Tuning a minibinder against a Sulfurimonas alpha/beta hydrolase

The target was an alpha/beta hydrolase from an unclassified Sulfurimonas. The site was a largely helical surface where lysines and an arginine lay among hydrophobic and aromatic side chains.

Target sequence: MKFYSGFSLKNEEYLFEAFLKQGAYTVSGFSYGTIKALKYTQEQLKLGKRVDTLQLLSPVFFEKQGGKFHRVQMMYYTKDRKKYMHNFIKTCFMPYAVKELEFQKEKKEELEELLSYQWSVPDLLELQSKGVNIEVYLGSKDAVIDVEEARKLFLDVATVTYIKEANHFLQLS

The starting minibinder, 69 residues long: MTLFEEFRESIKDMSPIDQIKAINKMLMSDEEYSDDEEDMFNLLSGSLDLYLSLGSEHPEDEEYMHVGP

All structures and binding outcomes described here were computed, not measured. In the starting model, the binder's second helix met target K68, F69, V72 and Y76, and its third ran along the stretch from K68 to D80. Its fourth helix and tail loop reached target K83, N87 and a patch around F62 and F88. Each design was made from the best one so far, called the parent.

The first design was E62L+M65F+V67F. Binder E62, in the fourth helix, had made a backbone hydrogen bond with target N87, while in the tail M65 lay against target Y76 and Y84, and V67 against T91. The combination was predicted to weaken binding greatly. No reliable pose emerged, and the loss could not be assigned to any one mutation.

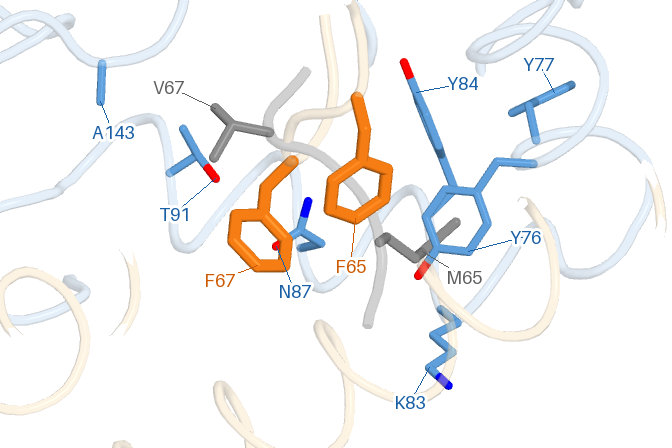
V67F and M65F near target Y76, Y84 and T91, with old side chains in gray, new ones in orange and target residues in blue. Throughout, dashed lines are the polar contacts of just the one model drawn; only those that persist from model to model count as bonds in the text.

Next came E62L alone, at the position bonded to target N87. It was far inferior to the starting design by the score, and the binder could not be placed with confidence. Leucine can still make backbone hydrogen bonds, so the missing feature may have been the negative charge near target K83.

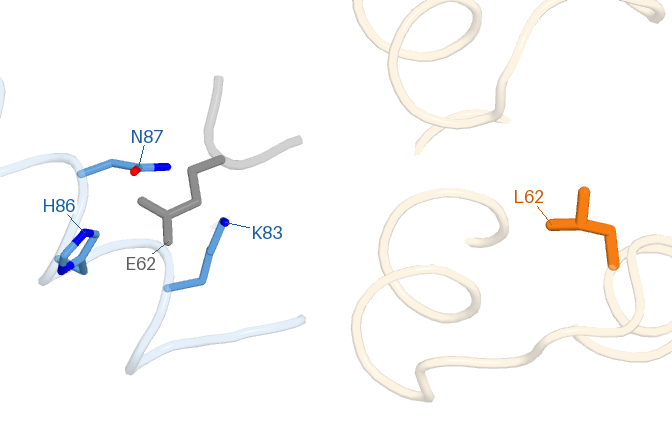
E62L laid onto the parent's pose, beside target K83, H86 and N87.

G55V replaced a third-helix glycine that had no consistent contact with the target. It was predicted to improve binding and became the parent. The valine only grazed target K83, but binder L52 now packed against that lysine and E62 formed a salt bridge to it. Binder L44 also gained target V72, while N24 and M65 lost Y76. Replacing a flexible glycine may have steadied the helix.

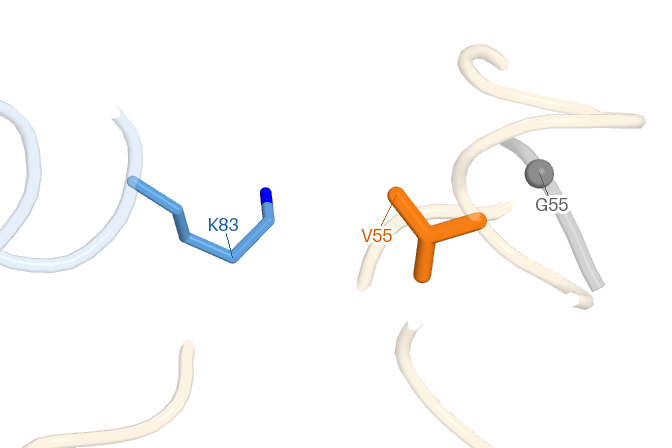
G55V near target K83, with the old binder laid onto the new pose.

In the binder's tail, G68N changed a glycine that brushed target Q73 and Y84. Predicted binding was sharply diminished, leaving no trustworthy pose to inspect. The tail may have needed glycine's small size or its unusual backbone freedom.

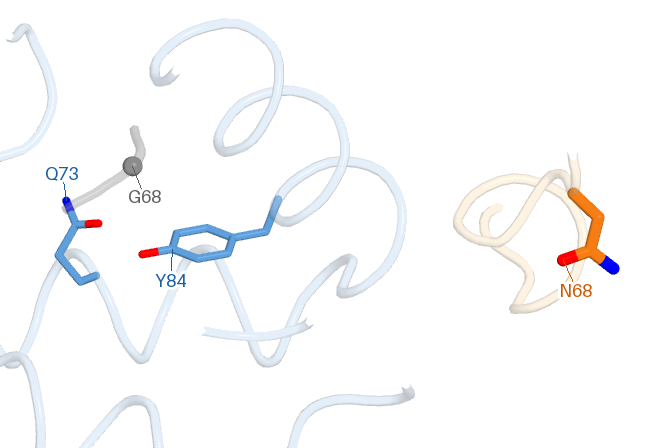
G68N laid onto the parent's pose, near target Q73 and Y84.

S29L+E37A+L48E altered two binder residues that skimmed target K68, along with L48, which rested on target M75, Y76 and K79 from the third helix. The set was predicted to be very harmful, and its pose was uncertain. Putting a charge against methionine and tyrosine was a plausible cause, though L48E was never tried alone.

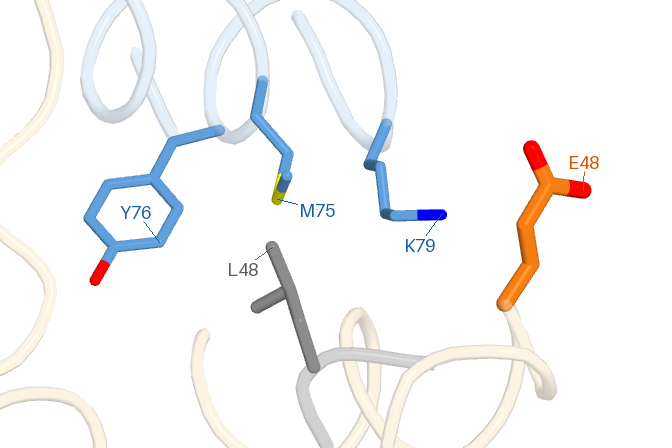
L48E laid onto the parent's pose, facing target M75, Y76 and K79.

E37R reversed the charge of a third-helix residue in light contact with target K68. The mutation was predicted to impair binding severely. There was no dependable pose, but an arginine would likely be repelled by this positive part of the target.

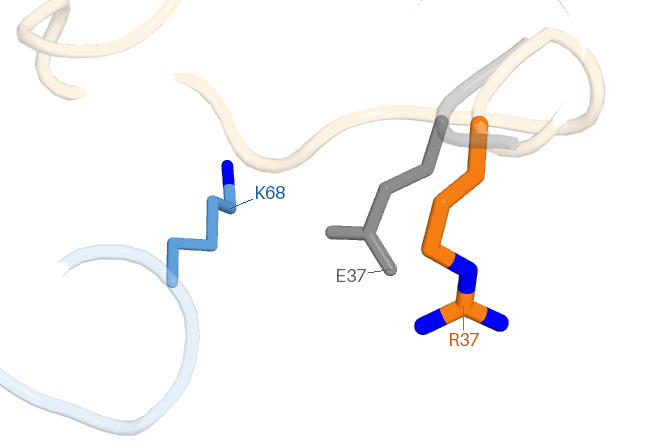
E37R laid onto the parent's pose, next to target K68.

F41D put an aspartate in place of a third-helix phenylalanine that packed against target K68, R71 and M75. It was predicted to strengthen binding and was carried forward with G55V. The aspartate formed a salt bridge with R71 and still touched M75. Nearby, backbone hydrogen bonding to target K68 shifted from binder L27 to M26 and S29, and L27 replaced M28 against target V72. A complementary charge apparently suited this spot better than an aromatic ring.

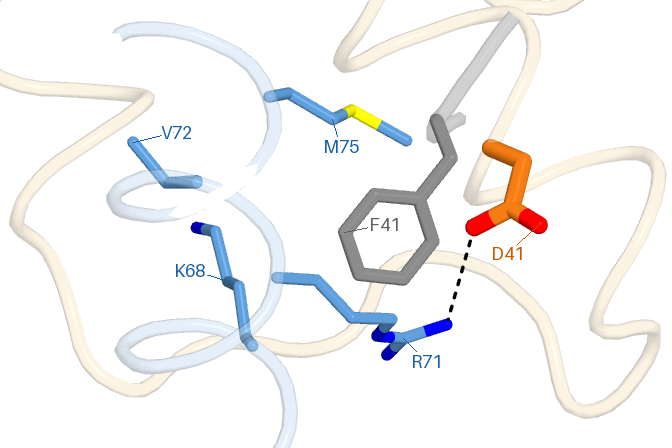
F41D with target K68, R71, V72 and M75.

Farther along that helix, L52E replaced a leucine nestled among target Y76, K79, D80 and K83. By the score, this design was far inferior to the parent. The glutamate touched and hydrogen-bonded to Y76, but it no longer packed against the lysines and sat close to the negative D80. Repulsion and lost packing probably outweighed the new bond.

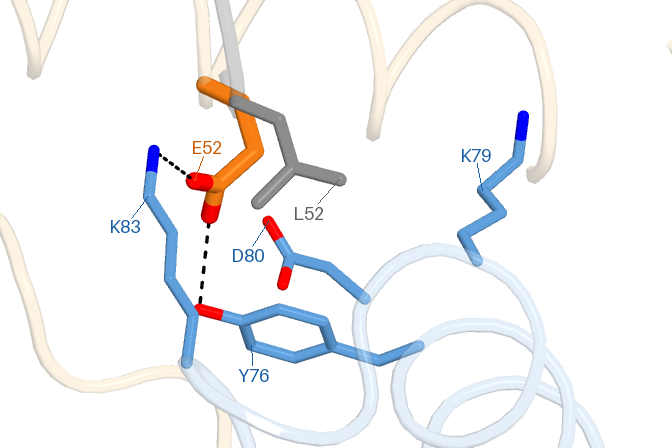
L52E among target Y76, K79, D80 and K83.

N24S shortened a second-helix residue that had lost its bond to target Y76 earlier and had no steady partner in the parent. The change was predicted to boost binding, so it was kept. Serine made no lasting target contact either, and the contacts did not explain the gain.

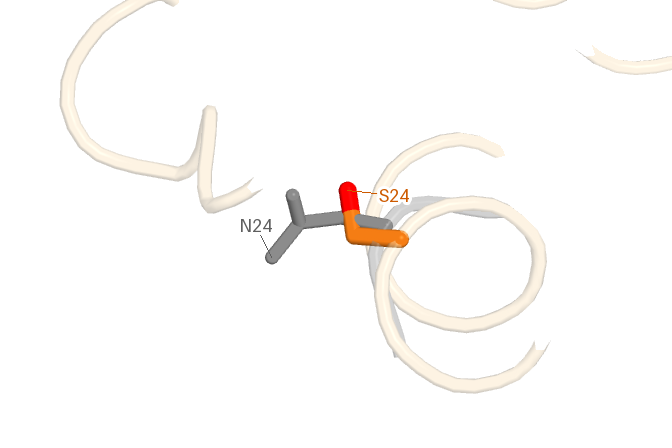
N24S, with no target residue close enough to draw.

L27A trimmed the second-helix leucine that leaned on target V72. It was predicted to weaken binding and was dropped. Alanine still reached V72, but presumably buried less of its hydrophobic surface.

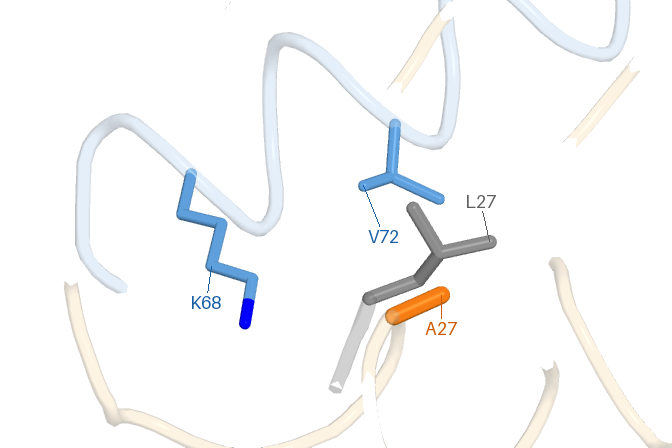
L27A beside target K68 and V72.

P69D changed the binder's terminal proline, which sat against target F62, Y84 and F88. This mutation was predicted to be harmful. The aspartate held no stable contact, and binder Y51 lost target Y76, although Y64 gained target K90 and M65 regained Y76. A charged side chain was probably a poor match for the aromatic patch.

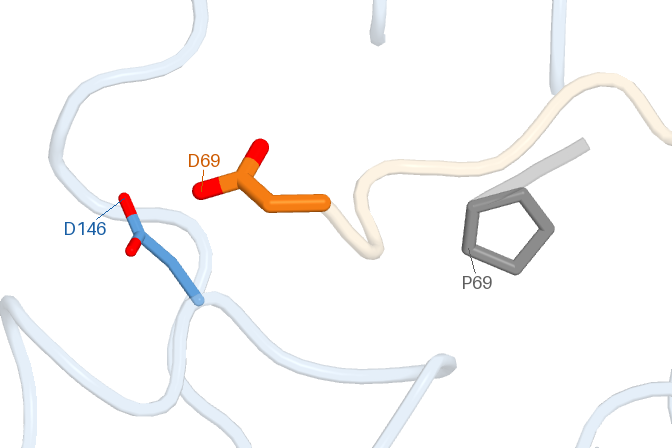
P69D and target D146, with the old binder laid onto the new pose.

M40F swapped a third-helix methionine that just reached target R71. It was predicted to be harmless but no real help, and the parent stayed. The ring settled against target K68, and binder E62 gained a salt bridge to target K90, so added contacts alone did not guarantee a better prediction.

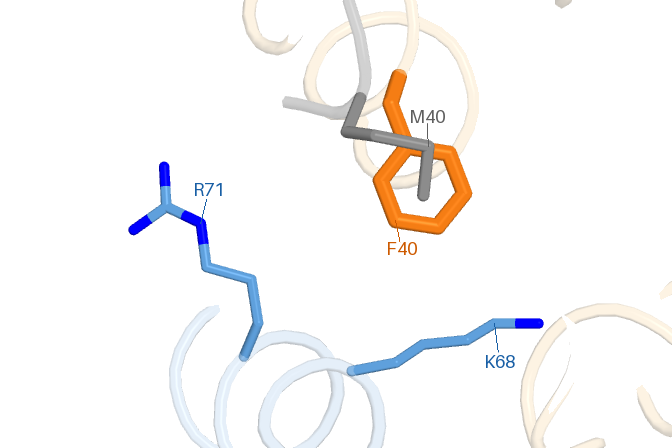
M40F near target K68 and R71.

P69L put a leucine where the terminal proline met target F62, Y84 and F88. Predicted binding was essentially unchanged, and the mutation was not kept. Leucine packed against target F62, F69, Q73, F88 and L115, with backbone hydrogen bonds to Q73 and T91, while binder Y51 lost target Y76. Its hydrophobic side chain seemed an adequate substitute for proline.

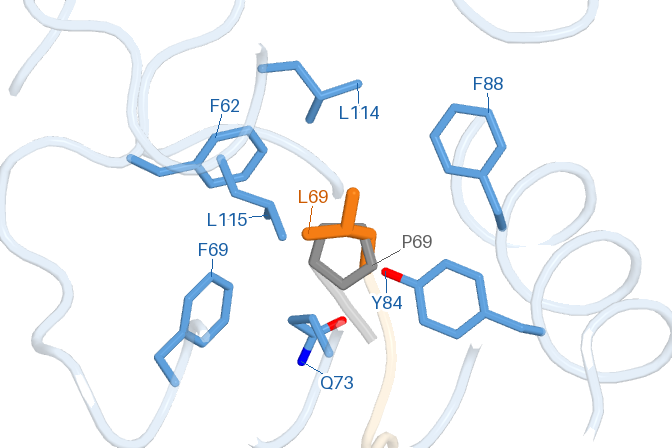
P69L among target F62, F69, Q73, Y84, F88 and L115.

D49P+G68L+P69I changed the third-helix aspartate that formed a salt bridge with target K79, the tail glycine that grazed target F69, Q73 and N87, and the proline on the aromatic patch. Together they were predicted to diminish binding greatly. Binder P49 touched K79 without a salt bridge, S45 and L48 lost that lysine, and D41 lost target M75. In the tail, L68 made only glancing contact, and I69 met target F88 and V144. Proline may have distorted the helix, but losing the glycine could also have mattered, as G68N suggested.

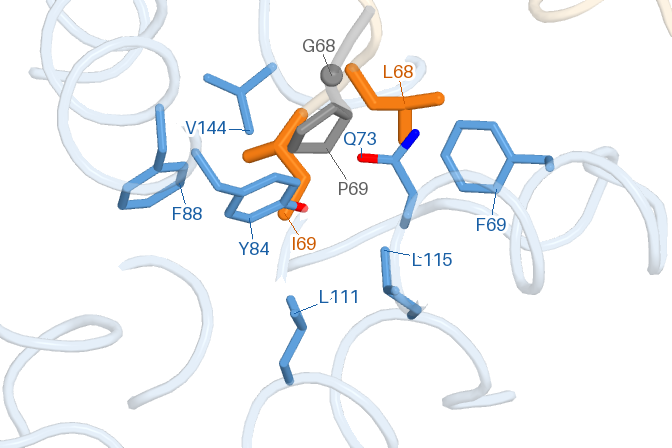
P69I and G68L near target F69, Q73, Y84, F88 and V144.

Y51L+D61L+H66K replaced a third-helix tyrosine lying against target Y76, plus fourth-helix and tail residues with no regular target partners. This design was superior by the score and became the parent. None of the new side chains held a steady target contact. However, binder E62 gained packing against target K83 and a hydrogen bond to N87, and M65 returned to target Y76 as L52 left it. The benefit may have been indirect, and no single mutation could be credited.

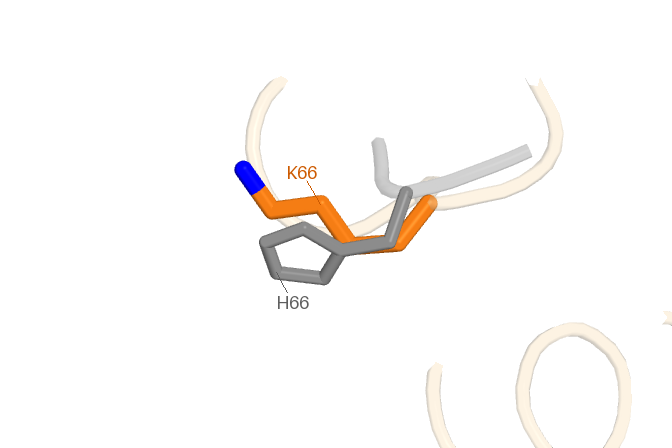
H66K, with no target residue close enough to draw.

That design, N24S+F41D+Y51L+G55V+D61L+H66K relative to the start, was the best overall. It had a confidently modelled interface and was predicted to bind far better than the starting design.

Final sequence: MTLFEEFRESIKDMSPIDQIKAISKMLMSDEEYSDDEEDMDNLLSGSLDLLLSLVSEHPELEEYMKVGP

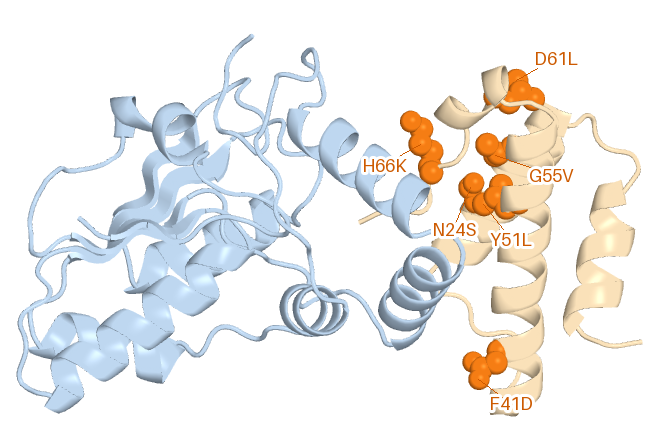
The final complex, with the target in pale blue, the binder in pale orange and side chains changed from the start as orange spheres.

For this target, the predictions favored a hydrophobic center flanked by acids facing the target's positive charges. Binder L27, M28, L44 and L48 covered target F69, V72, M75 and Y76, and leucine was preferred to alanine at position 27. Binder D41, D49 and E62 paired with target R71, K79 and K83, respectively, while S45 hydrogen-bonded to K79 and M26, S29 and E31 held K68 through backbone bonds. In the tail, M65 and V67 lay on target Y76, and position 69 did best with proline or leucine against the aromatic patch. Valine at binder position 55 and serine at 24 were also favored, despite little or no direct contact.

The predictions argued against leucine in place of binder E62, a positive charge at position 37, and an acid either at 52, near target D80, or at 69. They also favored keeping the binder's G68. A charge at 48 and a proline at 49 looked risky too, though each was seen only alongside other mutations.